The surface of phage tail protein E covered by this nanobody is built from helices and their neighbouring loops, with aliphatic side chains lying among polar and charged ones. The structures and effects described here come from a computational model and, though plausible, have not been checked by experiment.

Target sequence: MTSKATTTAHVSDAIELDSPVKRGEQTIDSLTLRKPTAGELRGVNLSDVLQLQTDALIKLIPRLSAPSLTEHEVRNMDPADLVQCGGEIAGFLLTKRAKGEAA

Starting nanobody sequence: QLQLVESGGGLVQPGGSLRLSCAASGFAFEFSFMAWVRQPHGKGLEYIATIAFVGNLTWYSDSVKGRFTISRDNAKNTLYLQMNSLKPEDTAMYYCAKTRYARLKKGKIERKGQGTQVTVSS

This is the structural model for those sequences.
Amino acid sequence: MTSKATTTAHVSDAIELDSPVKRGEQTIDSLTLRKPTAGELRGVNLSDVLQLQTDALIKLIPRLSAPSLTEHEVRNMDPADLVQCGGEIAGFLLTKRAKGEAA
Amino acid sequence: QLQLVESGGGLVQPGGSLRLSCAASGFAFEFSFMAWVRQPHGKGLEYIATIAFVGNLTWYSDSVKGRFTISRDNAKNTLYLQMNSLKPEDTAMYYCAKTRYARLKKGKIERKGQGTQVTVSS
Repeated sequence: MTSKATTTAHVSDAIELDSPVKRGEQTIDSLTLRKPTAGELRGVNLSDVLQLQTDALIKLIPRLSAPSLTEHEVRNMDPADLVQCGGEIAGFLLTKRAKGEAA
Repeated sequence: QLQLVESGGGLVQPGGSLRLSCAASGFAFEFSFMAWVRQPHGKGLEYIATIAFVGNLTWYSDSVKGRFTISRDNAKNTLYLQMNSLKPEDTAMYYCAKTRYARLKKGKIERKGQGTQVTVSS
């Protein structure tokens, strides 16, 4: 099975949350994240994103997630789920060489 | 080219300790989630520990929690596994792995090394 993403892949695989986000009776148990545009990085230090700083992730995830989460919801995420989301976003920002993918 | 080279395995008696190392090259180790996985002979892979590339964020399977410690040295591009209080059921080939996930998620190992054998026997 080839697992290599094409250059047009701009959305993460589904992220299954260990601690689903609850909205009253509604439960969000998975989400996807899309690759940020330069405008969506506004107000967010790129090095903080690559370092998985929580303040950066709390601002950025609401802009990128489907379904769209609020900052309040992100602030209350299970830390392991938050770090998983951060890792996906950081991956969008790294070159193929930095990720160890074949040239 | 991406390489992961495990070392430090061997034969040890129950209750003993071993420290595994994994030398990494060919990718930005400092921006990668890393994991140890193991495979007992004739069985499937079992994720045992994962470490994020920042902070002291680590995750352990219940089977090793409290006995094993995953760590990393980004300056040396090296991943470690300290294994204490070893049991016969820890006998397996141990692999260093580059992963996209902070947790034990099947099918999401990007690469793993050749492995180092750990055998716990009296």

Residues are numbered sequentially along each chain, not by an antibody scheme. Each step makes substitutions in the incumbent, the best binder so far, and is judged against it.

The first step is F53E, at a binder phenylalanine that rests against target Leu52. The variant's predicted affinity is lower than that of the starting design, which remains the incumbent. No reliable binding mode emerges, but a carboxylate is probably a poor partner for a leucine side chain.

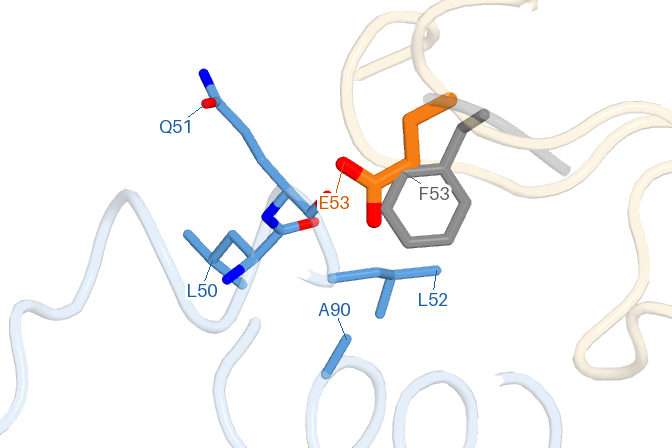
F53E beside target Leu50, Gln51, Leu52 and Ala90, with the old side chain gray, the new one orange and target residues blue. In every panel, a dashed line is a polar contact in that particular model; the text follows the consensus of the predictions, so the two can differ.

F27G and F53R change the same ring along with binder Phe27, which only grazes the target from Arg97 to Gly100. Following these substitutions, the binder is expected to bind far less tightly, and neither is kept. The complex is not confidently modelled. Charge of either sign may be unwelcome at position 53, though the glycine could also loosen its loop.

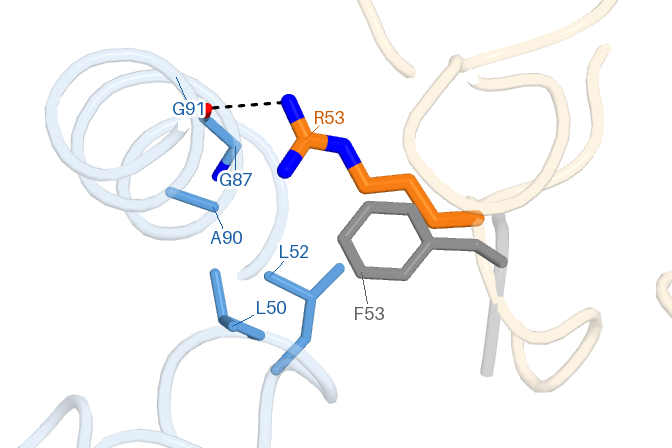
F53R with target Leu50, Leu52, Gly87 and Ala90.

A102L enlarges a binder alanine whose backbone hydrogen-bonds to target Gln84. Applied to this binder, it is predicted to be beneficial, and the variant becomes the incumbent. The leucine keeps that bond and reaches target Ala80 and Val83, while binder Trp59 loses contact with both. Leucine plausibly covers this small nonpolar patch better.

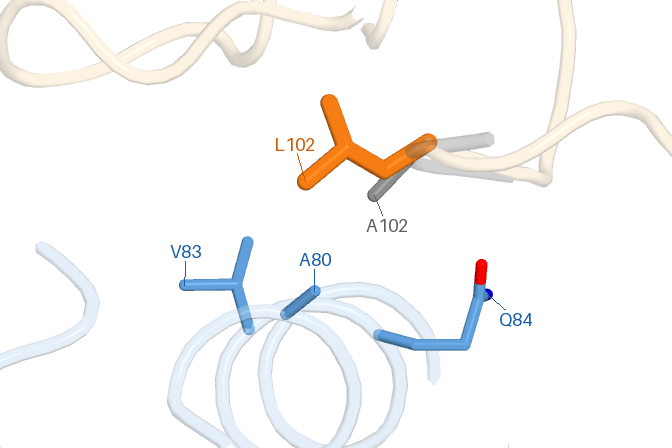
A102L with target Ala80, Val83 and Gln84.

A28I and K105N alter binder Ala28, which lies against target Ala98 and shares a backbone hydrogen bond with it, and Lys105, which has no steady partner in the incumbent. Computed affinity is lower, and the pair is dropped. Ile28 makes the same contacts as alanine, and Asn105 finds nothing lasting. Elsewhere, binder Phe53 meets target Gly87 and binder Lys106 pairs with target Asp18, while binder Val54 leaves target Gln51. These shifts do not readily explain the decline.

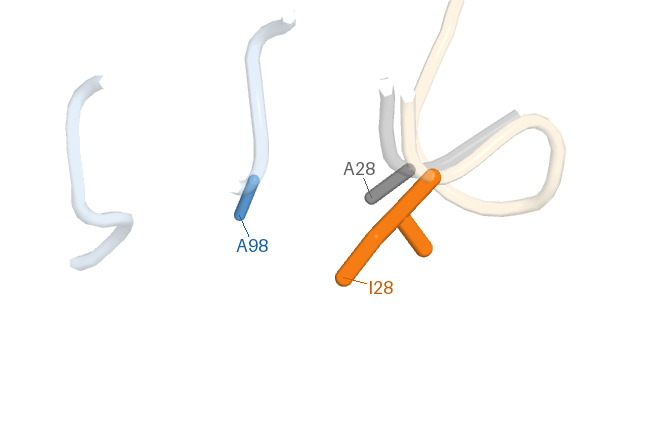
A28I beside target Ala98.

K98W and K105Y replace two binder lysines, the first in light contact with target Lys99 and the second unengaged. With these substitutions, the binder is expected to hold the target much less tightly, so the incumbent stands. The model settles on no clear arrangement. A bulky ring may fit poorly at position 98, but the two effects cannot be separated.

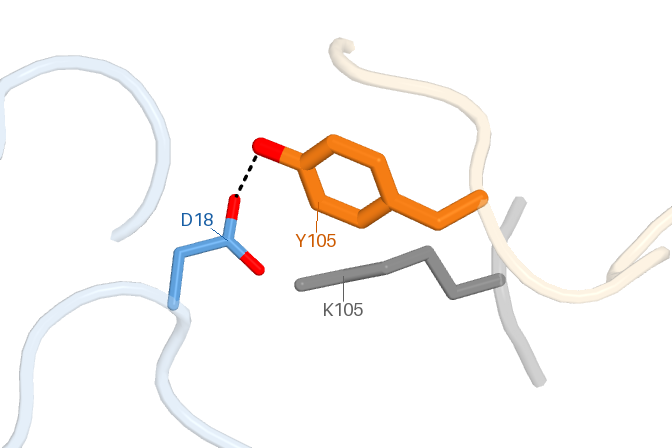
K105Y near target Asp18.

L57V shortens a binder side chain lying on target Val83, and the accompanying Y101R replaces a ring lying on target Gln84. The pair is predicted to benefit binding, and both are carried forward. Val57 touches target Ala80 as well as Val83. Arg101 forms a salt bridge with target Glu88 and hydrogen-bonds to the backbone of target Asp13 and Ala14. A long, cationic donor suits this acidic neighbourhood, although the gain could come from either substitution.

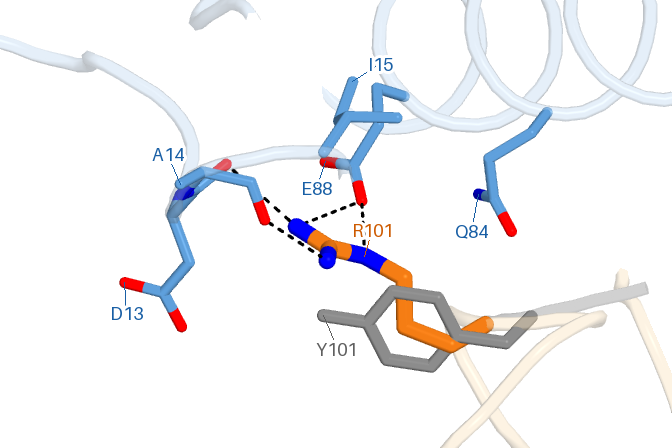
Y101R among target Asp13, Ala14, Ile15, Gln84 and Glu88.

F27N puts a small amide in place of the binder ring that skims target Arg97 to Gly100. The variant's modelled affinity is far lower than the incumbent's, and it is set aside. It has no dependable pose. Such slight contacts hardly account for so large a loss, which suggests that Phe27 supports the shape of the binder's own loop.

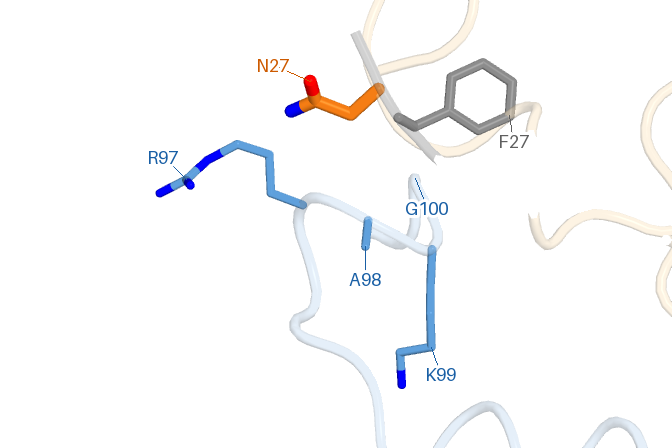
F27N beside target Arg97, Ala98, Lys99 and Gly100.

F31W enlarges a binder ring that nestles against target Leu50 and Leu94. Following this substitution, the binder is predicted to bind far less tightly, and Phe31 stays. The variant cannot be placed with confidence. Since tryptophan is also aromatic and largely nonpolar, its size or shape is the likely difficulty.

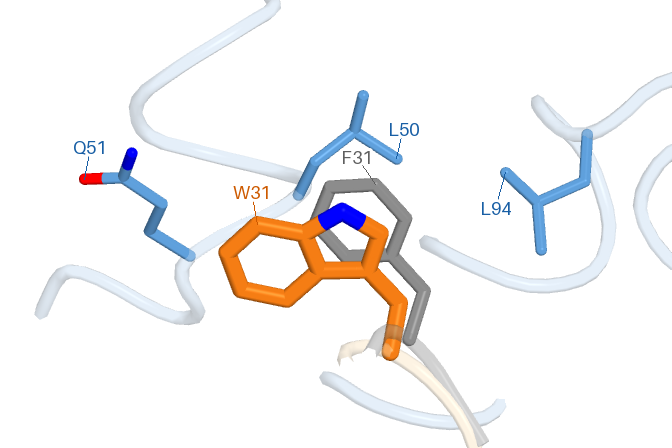
F31W, laid onto the incumbent's pose, with target Leu50, Gln51 and Leu94.

F33N and R101S replace binder Phe33, which covers target Val83, Gln84 and Gly87, and binder Arg101, the partner of target Asp13, Ala14 and Glu88. Together they are predicted to be highly detrimental and are not retained. No trustworthy complex results. A helical glycine leaves a shallow hollow in which a ring can lie, and asparagine probably fills it poorly, while serine lacks the arginine's reach and charge.

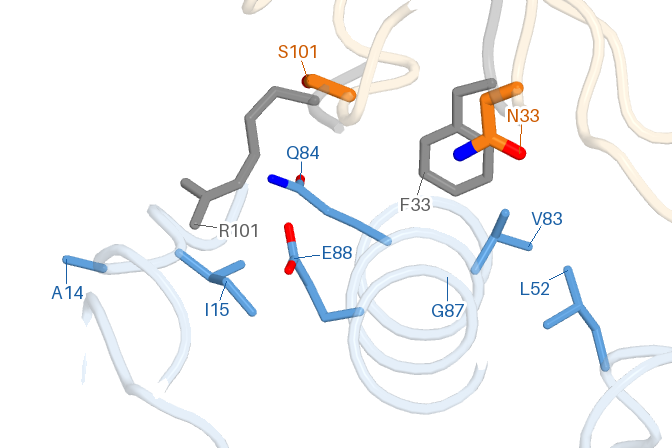
F33N and R101S with target Ala14, Leu52, Val83, Gln84, Gly87 and Glu88.

R111Y changes a binder arginine that just brushes target Gly100. Predicted affinity is similar to that of the incumbent, which keeps its place. The tyrosine makes no persistent contact with the target, as might be expected of a peripheral position.

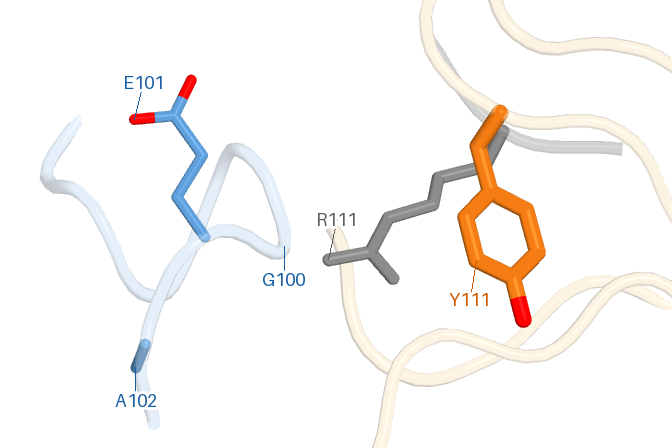
R111Y near target Gly100, Glu101 and Ala102.

R101Y and L102A restore two starting residues. In the incumbent, Arg101 engages target Asp13, Ala14 and Glu88, while the only steady contact of Leu102 is its backbone bond to target Gln84. After both reversions the binder is expected to bind much less tightly, and neither is adopted. Tyr101 returns to target Gln84, and binder Ala102 preserves the backbone bond. The lost arginine contacts, the lost leucine bulk or both may be responsible.

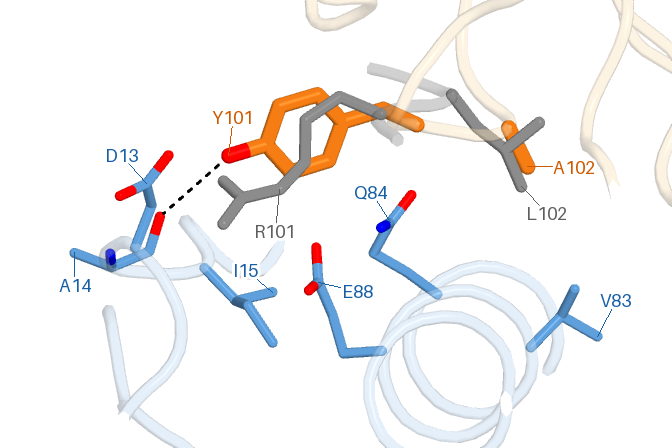
R101Y and L102A with target Asp13, Ala14, Val83, Gln84 and Glu88.

F31N removes the binder ring from target Leu50 and Leu94, while L102I moves the branch point of the residue bonded to target Gln84. Applied to the incumbent, the pair is predicted to be strongly detrimental and is discarded. The binding geometry is left uncertain. An amide is probably ill suited to the two leucines, and branching near the backbone could strain the loop, but neither effect is isolated.

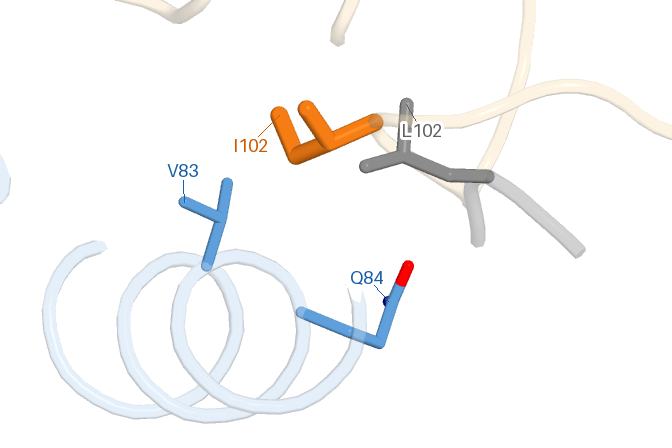
L102I beside target Val83 and Gln84.

G26T adds a side chain where the binder lightly touches target Arg97 and Gly100, and F33Y adds a hydroxyl to the ring over target Val83, Gln84 and Gly87. This variant has far lower computed affinity, leaving the incumbent unchanged. With no convincing pose, the cause is conjectural: the hydroxyl may be buried without a partner, or threonine may resist a backbone conformation that glycine allows.

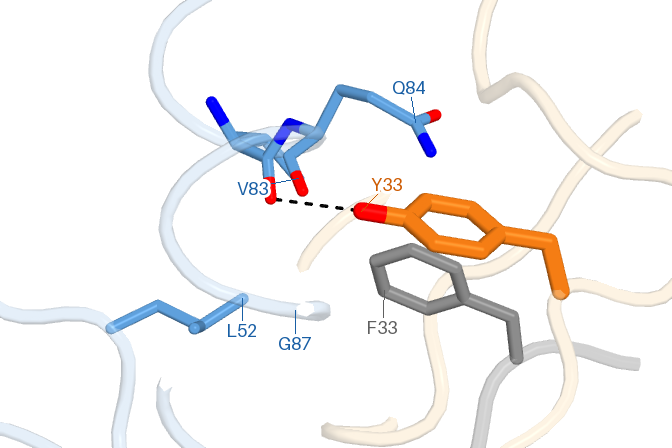
F33Y with target Leu52, Val83, Gln84 and Gly87.

V54A trims a binder valine that sits against target Gln51 and Leu52, and R111N replaces the arginine near target Gly100. Following these substitutions, binding is expected to be far weaker, and both are dropped. Neither new residue holds a steady contact, although binder Phe53 now touches target Ala90. Because position 111 tolerates tyrosine, the missing valine packing is the likelier cause.

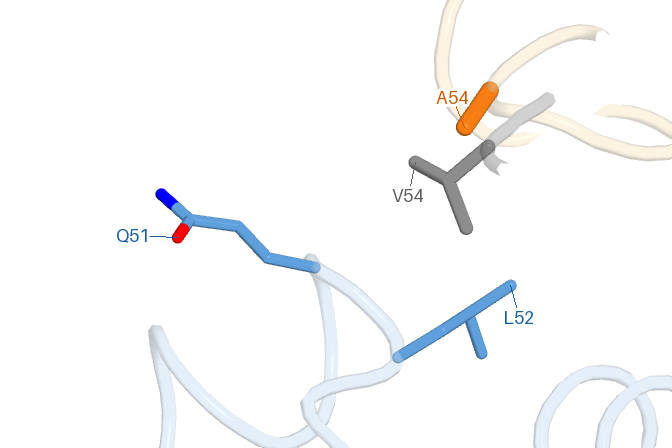
V54A beside target Gln51 and Leu52.

R101M and R103D replace two binder arginines, the first engaged with target Asp13, Ala14 and Glu88, the second lying against target Asp18 in a salt bridge. The combination is predicted to be very harmful to binding and is not kept. Met101 rests on target Gln84, and Asp103 brings its negative charge close to that of Asp18. Binder Lys106 gains a contact with target Glu16. Turning attraction into repulsion probably contributes, alongside any cost at position 101.

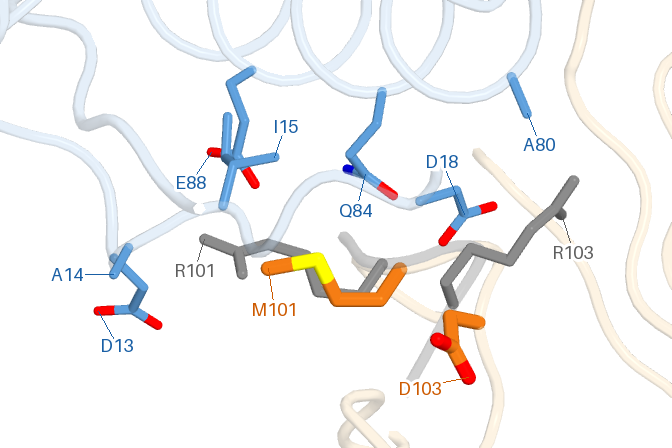
R101M and R103D with target Asp13, Ala14, Asp18, Gln84 and Glu88.

F53Y adds a hydroxyl to the binder ring on target Leu52, and R101Y exchanges the arginine that engages target Asp13, Ala14 and Glu88. The variant's predicted affinity is higher, and it becomes the incumbent. Tyr53 stays on Leu52, extends its packing to target Leu50 and hydrogen-bonds to that residue's backbone. Tyr101 gives up the salt bridge but hydrogen-bonds to target Asp13. Tyrosine may suit position 53 because it adds a polar bond while keeping the ring, though its share of the gain is not isolated.

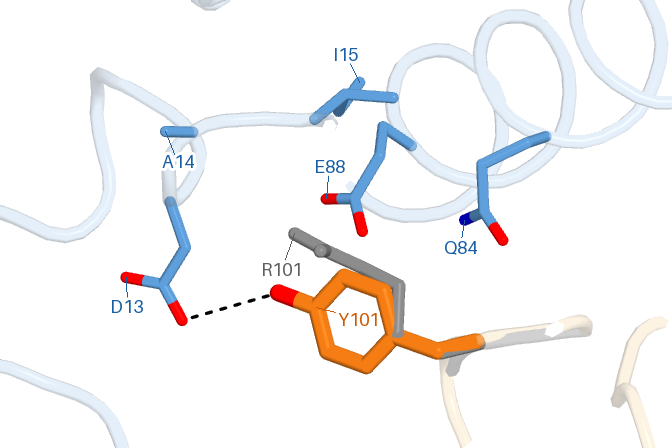
R101Y among target Asp13, Ala14, Ile15, Gln84 and Glu88.

R100Y and Y101L alter adjacent binder residues. Arg100 has a salt bridge to target Glu88 and a backbone hydrogen bond to target Gln84, while Tyr101 bonds to target Asp13. With this pair, the binder is expected to bind far less tightly, and the incumbent is retained. Tyr100 keeps the backbone bond and takes up Asp13, but Leu101 scarcely reaches Gln84 and Glu88, and binder Val57 loses target Ala80. Leaving Glu88 without an arginine partner is a likely cost.

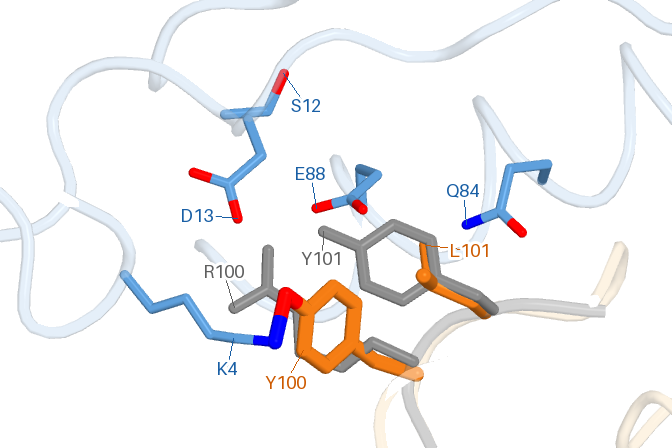
R100Y and Y101L with target Lys4, Ser12, Asp13, Gln84 and Glu88.

The best design of the series carries F53Y, L57V and A102L, with position 101 back at its original tyrosine. It is predicted to bind far better than the start, and its interface is modelled with confidence.

Final nanobody sequence: QLQLVESGGGLVQPGGSLRLSCAASGFAFEFSFMAWVRQPHGKGLEYIATIAYVGNVTWYSDSVKGRFTISRDNAKNTLYLQMNSLKPEDTAMYYCAKTRYLRLKKGKIERKGQGTQVTVSS

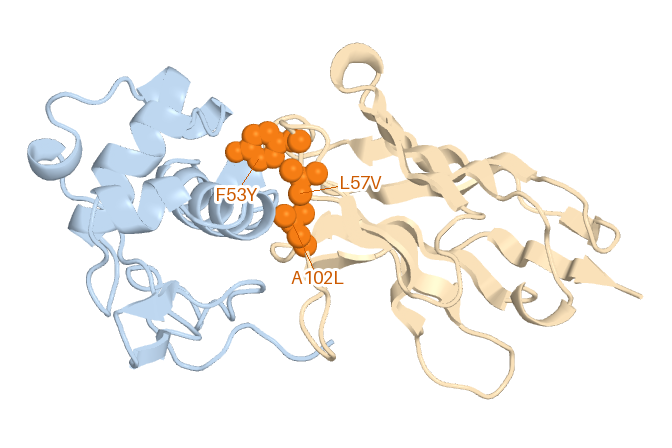
The whole final complex, with the target pale blue, the binder pale orange and the side chains that differ from the start as orange spheres.

The predictions favor a binder that covers the target's nonpolar surface with closely fitted side chains. Binder Phe31 lies on target Leu50 and Leu94, and binder Phe33 spans target Leu52, Val83, Gln84 and Gly87. Around target Leu52, the preferred residues are an uncharged ring at position 53, with tyrosine able to bond to the Leu50 backbone, and valine at 54. Aliphatic residues, valine at 57 and leucine at 102, suit the patch at target Ala80 and Val83.

At the acidic part of the surface, the predictions favor arginines at binder positions 100 and 103, opposite target Glu88 and Asp18. Position 101 accommodates a hydrogen-bond donor that reaches target Asp13, either tyrosine or arginine according to context. Backbone hydrogen bonds from binder positions 100 and 102 to target Gln84, and from Ala28 to target Ala98, accompany this side-chain recognition.

The clearest things to avoid are an acid at binder position 53, a larger ring at 31 and loss of the ring at 27, however little it touches the target. Paired substitutions also argue, less directly, against arginine at 53, more polar residues at 31 or 33, a smaller residue at 54, tryptophan at 98, removal of the charge at 100 and a negative charge facing target Asp18.